# Fitting a nanobody to the helical face of an LprI family protein

A helical surface that mixes charged, polar and greasy side chains poses a chemical problem: a binder must cover the nonpolar atoms while giving new partners to the polar groups it strips of water. Our target, a lysozyme inhibitor LprI family protein from Nostoc sp., presents such a surface.

Target sequence: MTLVQKLNCNNAQTQAGINECTELFYQNADKKLNRVYQQLLPTLESYRKQKLIAAQVASIKFRDTNCEFERSRYEGGSIALTIYFGCLENSTKLRTQQLQEYLKADPEFDKNC

Starting nanobody: QVQLVESGGGVVQTGDSLMLSCTVSGHTSSIKTMGWFRQTPRKQREFVAAISRNDGSTIYGNSVKGRFTVSRDNAKNMVYLRMNSLKPEDTAVYFCAVDFMGAVDPSDEAVYAYWGQGTQVTVSS

Every structure and binding effect here is computed rather than measured. Numbering runs sequentially along each chain, without an antibody scheme. Each mutant is built on the best design so far, the incumbent. Swapped residues are always the binder's, and CDR1 and CDR3 are two of its binding loops.

## 1. Tyr114 to Asn

Tyr114, in CDR3, hydrogen-bonds to target Asp64. The predicted effect of the swap is weaker binding. No reliable pose emerges, and Asn may be too short to reach the carboxylate.

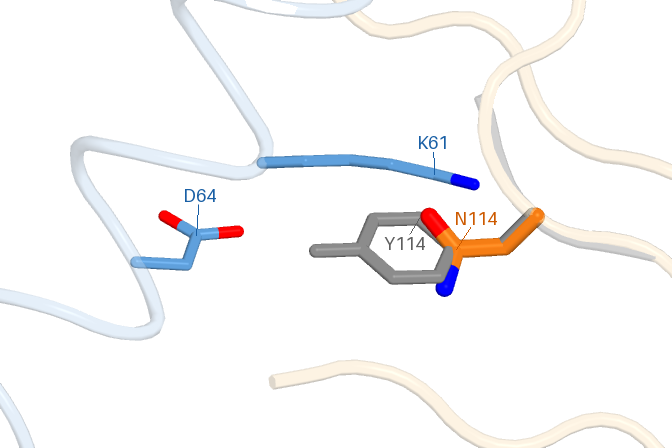
Tyr114 to Asn, overlaid on the earlier pose, with the old side chain gray, the new one orange, and target Lys61 and Asp64 blue. In every panel, a dashed line is a polar contact in that particular model; some don't hold up in repeat predictions, and the text doesn't count them.

## 2. Lys32 to Tyr

Lys32, in CDR1, forms a salt bridge with target Asp30. Predicted binding remains comparable after the swap, so Lys stays. Tyr finds no lasting contact, suggesting that the bridge adds little net stability.

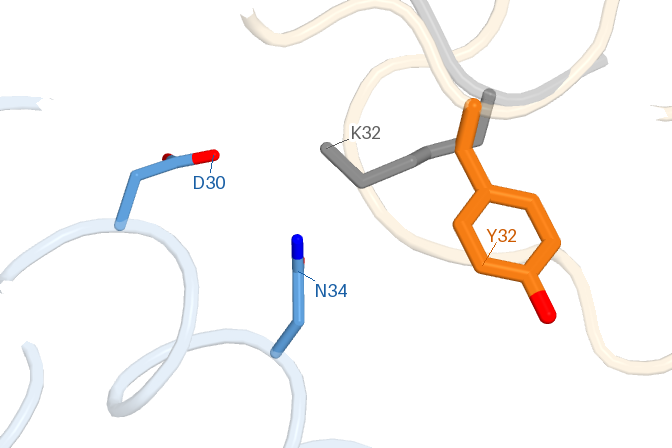
Lys32 to Tyr, with target Asp30 and Asn34.

## 3. Ala110 to Ile, Tyr112 to Ala, Ala113 to Gly, Tyr114 to Trp

In CDR3, Ala110 grazes target Ile53 and Val57, and Tyr112 grazes the latter. The Ala113 backbone hydrogen-bonds to target Lys61, and Tyr114 to target Asp64. Relative to the incumbent, these swaps seem to disfavor the modelled complex. The pose is uncertain, and no single swap can be blamed.

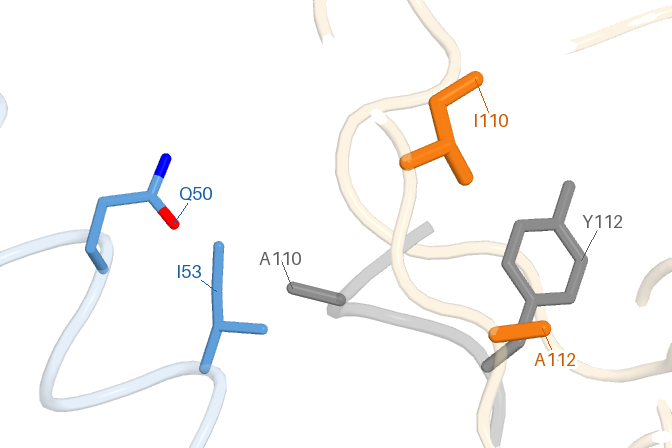
Ala110 to Ile and Tyr112 to Ala, overlaid on the earlier pose, with target Gln50 and Ile53.

## 4. Ser30 to Thr

Ser30, in CDR1, hydrogen-bonds to target Tyr26. The prediction places this mutant far above the incumbent, which it replaces. Thr keeps the bond and nestles against target Tyr26, Gln27 and Asp30, while binder Ser29 gains a hydrogen bond to target Glu23. The added methyl probably fills a small gap without displacing the hydroxyl.

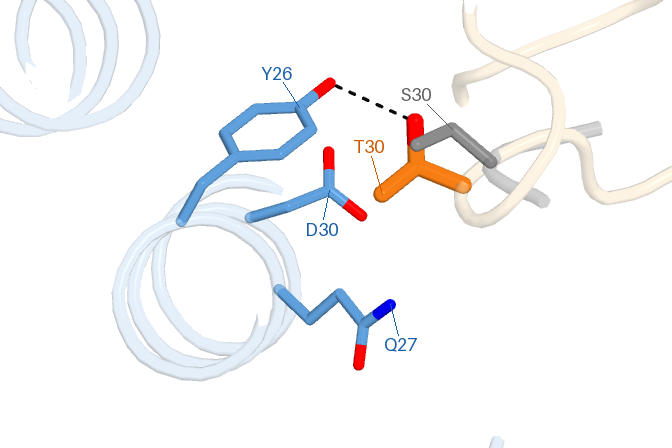
Ser30 to Thr, with target Tyr26, Gln27 and Asp30.

## 5. Ala110 to Gly

Ala110 only brushes target Ile53 and Val57. This mutant is predicted to be a far weaker binder, with no dependable pose. Such light contacts do not explain the loss; perhaps Gly makes CDR3 too flexible.

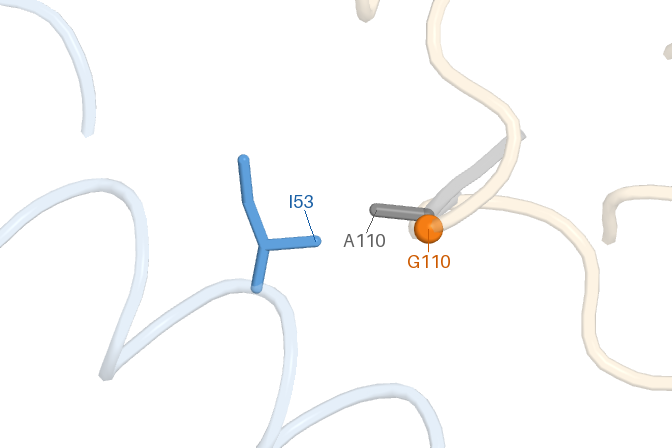
Ala110 to Gly, with target Ile53.

## 6. Val111 to Leu

Val111, in CDR3, also skims target Ile53 and Val57. The expected effect is much weaker binding. Leu presses against target Ile53, but binder His27 loses its hydrogen bond to target Tyr84, and binder Met101 its contact with target Val57. The longer side chain may nudge the whole binder out of place.

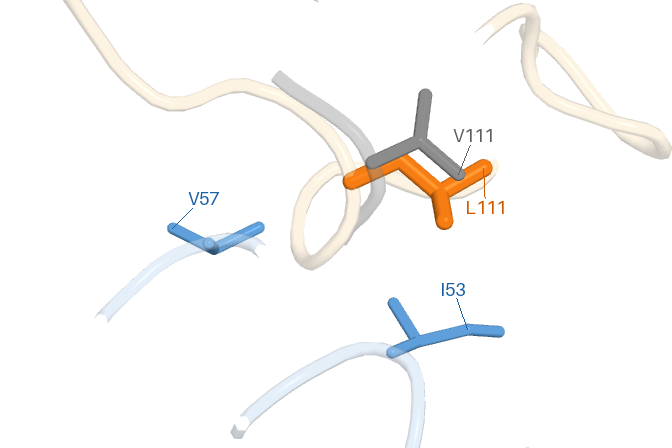
Val111 to Leu, with target Ile53 and Val57.

## 7. Met101 to Trp

Met101, in CDR3, lies among target Tyr37, Gln56, Val57 and Ile60, its backbone hydrogen-bonded to target Gln38. Computed binding deteriorates sharply. Trp keeps most of these contacts, trading target Val57 for Asn34, but CDR1 loses its hydrogen bonds to target Tyr84 and Glu23. A rigid ring probably cannot settle as flexible Met does.

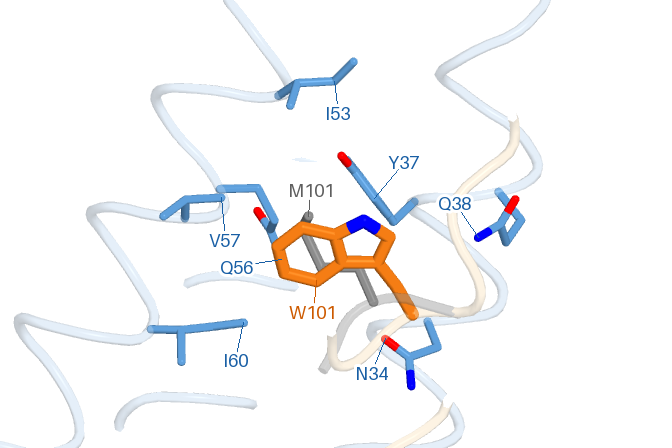
Met101 to Trp, with target Asn34, Tyr37, Gln56, Val57 and Ile60.

## 8. Thr30 to Tyr

Thr30 hydrogen-bonds to target Tyr26 and also rests against target Gln27 and Asp30. The swap is predicted to strongly disfavor complex formation. No convincing pose results, plausibly because the ring is too large and carries its hydroxyl too far out.

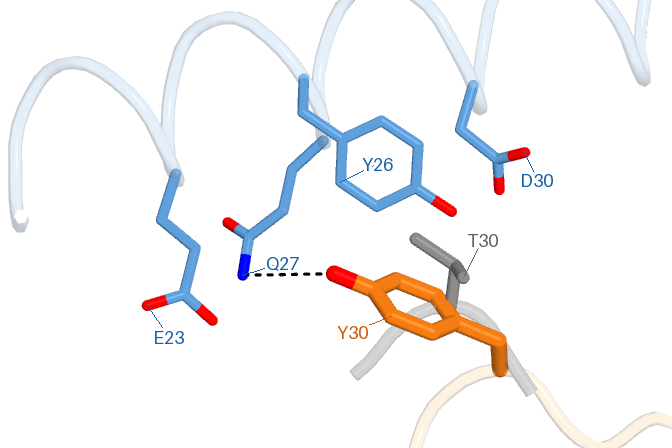
Thr30 to Tyr, with target Glu23, Tyr26, Gln27 and Asp30.

## 9. Thr30 to Asp, Gly102 to Pro, Ala103 to Glu, Tyr114 to Leu

Thr30, the Gly102 backbone and Tyr114 hydrogen-bond to target Tyr26, Gln38 and Asp64 respectively; Ala103 grazes target Gln38. Modelling places this mutant far below the incumbent. The binder docks differently, with its Asp30 against target Val57 and its Leu114 against target Gln50 and Ile53. Losing several polar anchors together may undo the original pose.

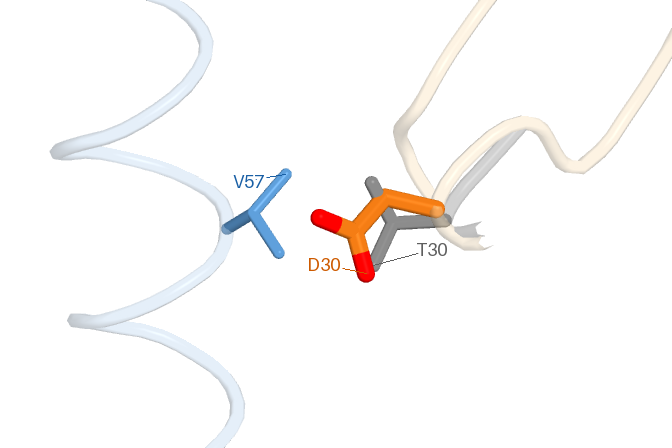
Thr30 to Asp, with the old binder overlaid on the new pose, beside target Val57.

## 10. Ala113 to Val

Ala113 hydrogen-bonds through its backbone to target Lys61. This mutant is predicted to be a stronger binder and becomes the incumbent. In place of that bond, Val lies against target Val57, Ile60 and Lys61. Burying more nonpolar surface probably outweighs the lost bond.

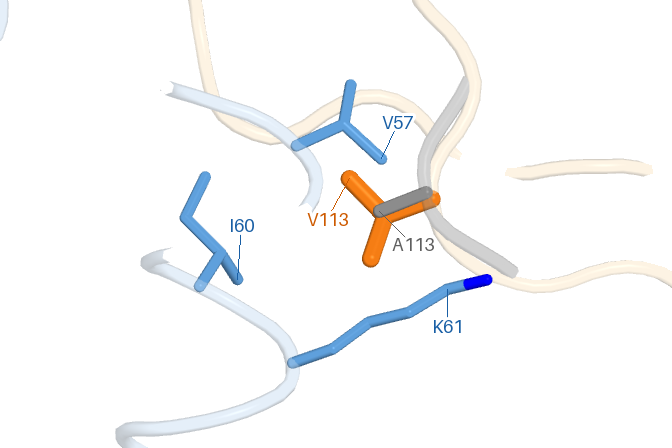
Ala113 to Val, with target Val57, Ile60 and Lys61.

## 11. Thr30 to Ile, Ala110 to Phe, Val113 to Leu, Tyr114 to Met

Thr30 and Tyr114 hydrogen-bond to target Tyr26 and Asp64, while Val113 covers the patch around target Val57 that Ala110 skirts. The expected effect is much weaker binding. No clear pose forms; added bulk and lost hydroxyls could both contribute.

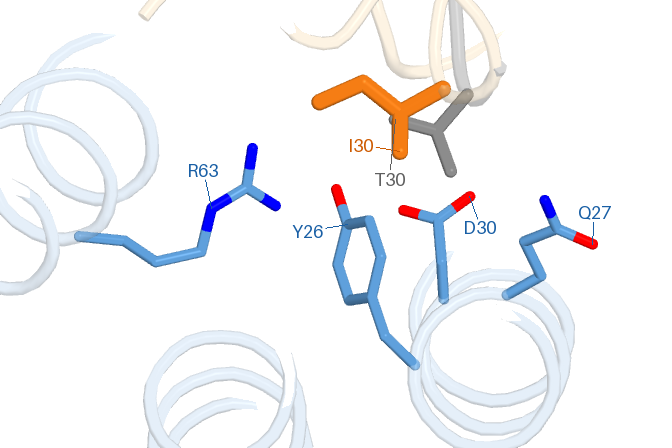
Thr30 to Ile, overlaid on the earlier pose, with target Tyr26, Gln27, Asp30 and Arg63.

## 12. Thr30 to Gln, Met101 to Val, Gly102 to Thr, Val111 to Ala

Thr30 bonds to target Tyr26, and Met101 spans target Tyr37 and Ile60; Gly102 and Val111 make only glancing contacts. Predicted binding deteriorates greatly. Binder Gln30 retains only target Asp30, Val101 reaches only target Asn34 and Tyr37, and binder Lys32 loses its salt bridge. Both loops seem to fit more loosely, though the causes cannot be separated.

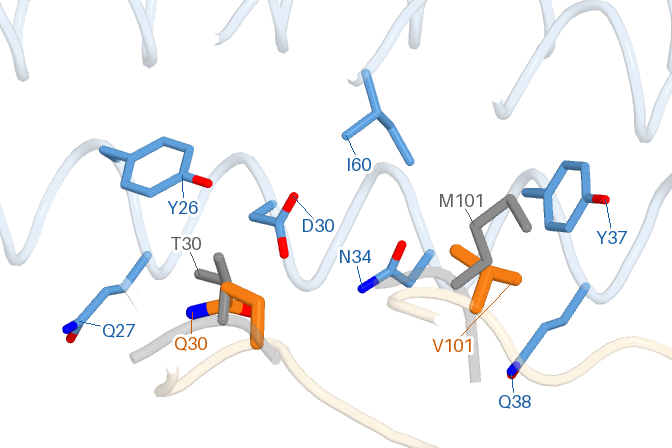
Met101 to Val and Thr30 to Gln, with target Tyr26, Asp30, Asn34 and Tyr37.

## 13. Ser29 to Tyr, Phe100 to Tyr, Met101 to Tyr, Ala110 to Leu

Ser29 hydrogen-bonds to target Glu23 and Gln27, and the Phe100 backbone to target Asn34. Phe100 and Met101 cover target Ile60, while Ala110 brushes target Ile53. The swaps seem to strongly disfavor the modelled complex. Tyr101 gains a hydrogen bond to target Gln56, but those earlier bonds vanish, as does the one from binder Thr30 to target Tyr26. Collective crowding is a plausible cause.

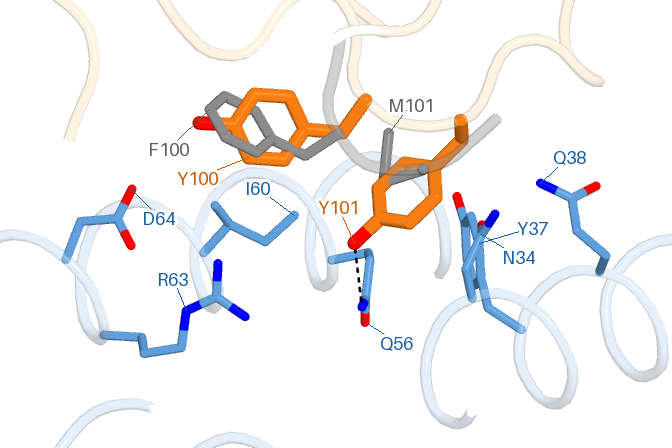
Met101 to Tyr and Phe100 to Tyr, with target Asn34, Tyr37, Gln56 and Ile60.

## 14. Thr30 to Asp

Thr30 sits against target Tyr26, Gln27 and Asp30. The calculation places this mutant far below the incumbent. Asp still touches and hydrogen-bonds to target Tyr26, but loses the other two contacts. It lacks the methyl of Thr, and the target's own Asp30 may repel it.

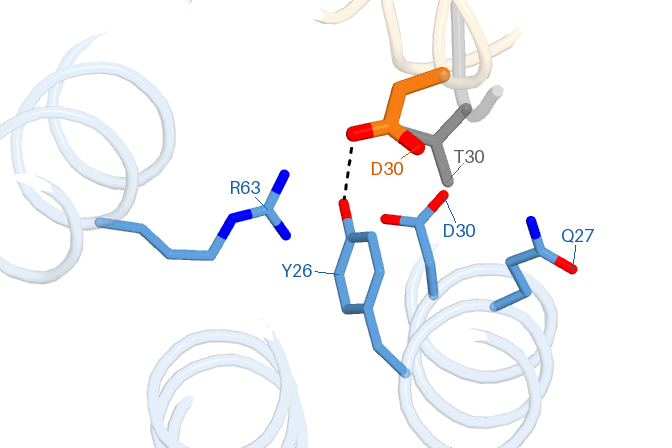
Thr30 to Asp, with target Tyr26, Gln27, Asp30 and Arg63.

## 15. His27 to Arg, Thr30 to Ser, Met101 to Leu, Val113 to Asn

His27, in CDR1, leans on target Tyr84 and Phe85, Thr30 on target Tyr26, and both Met101 and Val113 on target Val57 and Ile60. This mutant is expected to be a far weaker binder. Its pose is unresolved. Removing both earlier gains probably hurts, although the other swaps may too.

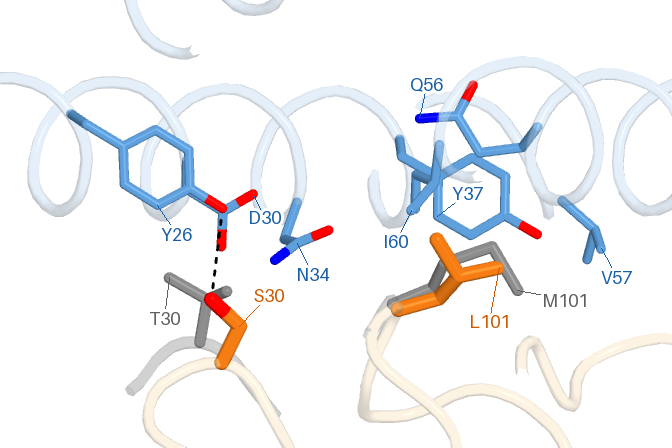
Met101 to Leu and Thr30 to Ser, with target Tyr26, Tyr37, Val57 and Ile60.

## 16. Ala103 to Tyr

Ala103, in CDR3, has no persistent target contact. Predicted binding gets neither stronger nor weaker, so Ala stays. Tyr reaches target Gln38, but binder Phe100 loses its backbone bond to target Asn34, and binder Gln1 its contact with target Glu68. Gain and losses may cancel.

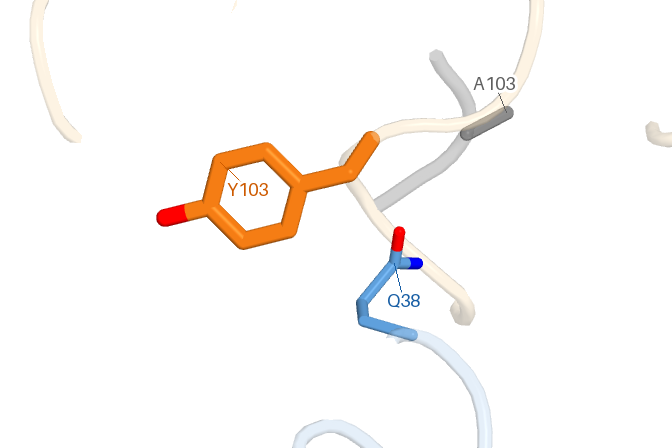
Ala103 to Tyr, with target Gln38.

## 17. His27 to Val, Asp99 to Glu, Phe100 to Tyr, Asp108 to Asn

His27 contacts target Tyr84 and Phe85, and Phe100 contacts target Asn34 and Ile60. In CDR3, Asp108 skims target Ile53 and Asp99 has no regular partner on the target. Computed binding improves, and all four swaps carry forward. The new residues make the same contacts as the old, leaving the gain unexplained and creditable only to the set.

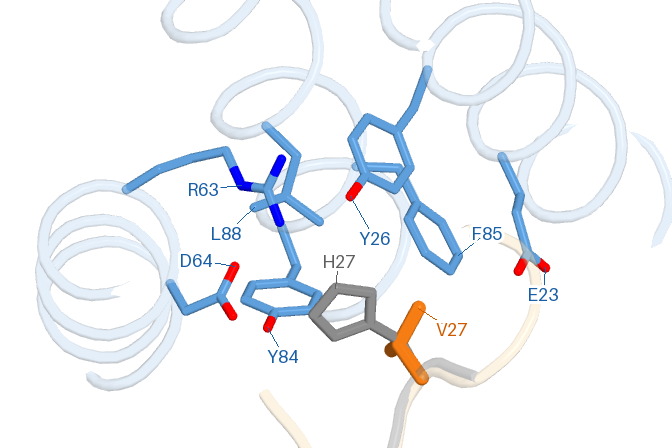
His27 to Val, with target Tyr26, Tyr84 and Phe85.

## 18. Tyr100 to Lys, Met101 to Ala, Gly102 to Leu, Tyr112 to Ile

The backbone from Tyr100 to Gly102 hydrogen-bonds to target Asn34 and Gln38. Tyr100 and Met101 cover target Ile60, and Tyr112 grazes target Val57. The swaps are predicted to heavily disfavor complex formation. No trustworthy pose remains, perhaps because together they dismantle the nonpolar center of the interface.

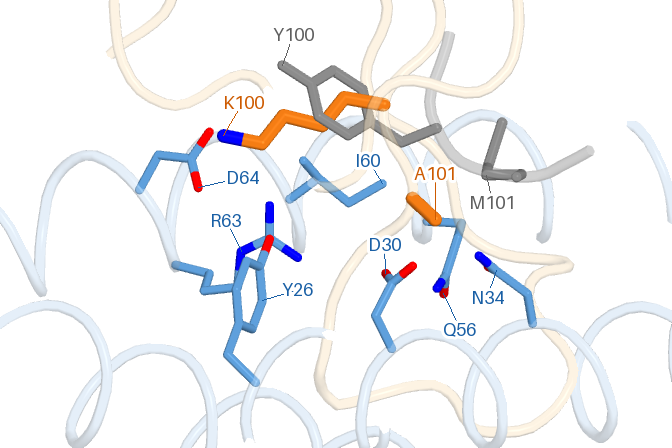
Met101 to Ala and Tyr100 to Lys, overlaid on the earlier pose, with target Asn34, Gln56 and Ile60.

## 19. Tyr114 to Phe

Tyr114 still hydrogen-bonds to target Asp64. The prediction places this mutant below the incumbent. Phe lies against target Lys61 and Asp64, and the binder's N-terminal contacts rearrange. Together with the Asn result, this suggests that the position needs both the reach and the hydroxyl of Tyr.

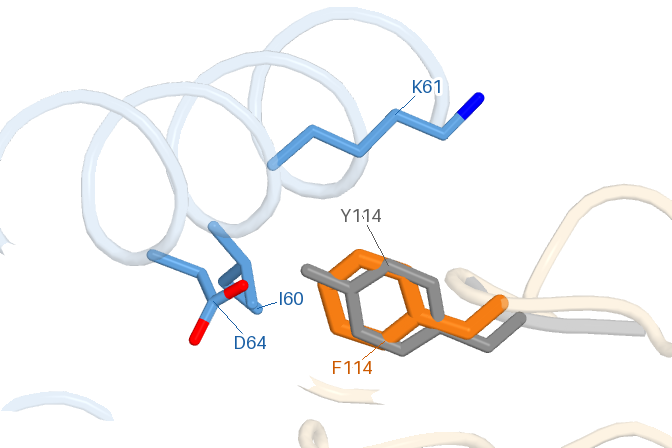
Tyr114 to Phe, with target Ile60, Lys61 and Asp64.

## What this target wants

The best design is mutant 17, predicted to bind far better than the start, with a confidently modelled interface. It carries His27 to Val, Ser30 to Thr, Asp99 to Glu, Phe100 to Tyr, Asp108 to Asn and Ala113 to Val.

Final sequence: QVQLVESGGGVVQTGDSLMLSCTVSGVTSTIKTMGWFRQTPRKQREFVAAISRNDGSTIYGNSVKGRFTVSRDNAKNMVYLRMNSLKPEDTAVYFCAVEYMGAVDPSNEAVYVYWGQGTQVTVSS

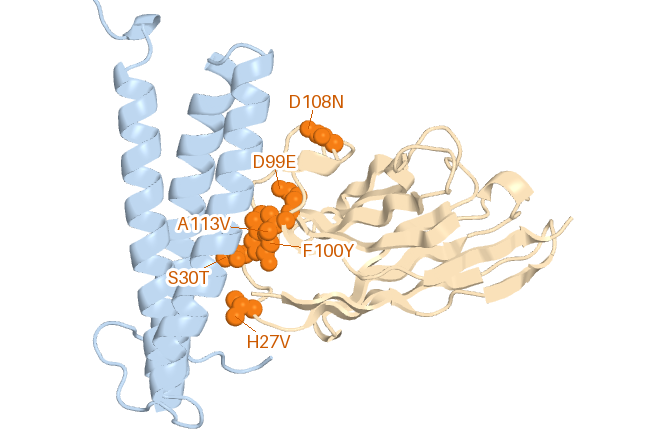
The final complex, with the target pale blue, the binder pale orange, and side chains that differ from the start as orange spheres.

The predictions favor small, branched side chains at two binder positions: Thr at 30, offering a hydroxyl and a methyl around target Tyr26, and Val at 113, covering target Val57, Ile60 and Lys61. They also favor keeping flexible Met at 101, between target Tyr37 and Ile60, and Tyr at 114, bonded to target Asp64.

Other preferences are less certain because they are tested only in groups. In the final model, binder Val27 meets target Tyr84 and Phe85, binder Ser29 bonds to target Glu23 and Gln27, an aromatic ring at binder position 100 covers target Ile60, and the backbone of binder Gly102 bonds to target Gln38.

The predictions argue against a large ring or negative charge at binder position 30, Trp at 101, Gly at 110, Leu at 111 and loss of the hydroxyl at 114. On this surface, they favor modest additions that fill space while leaving both loops seated.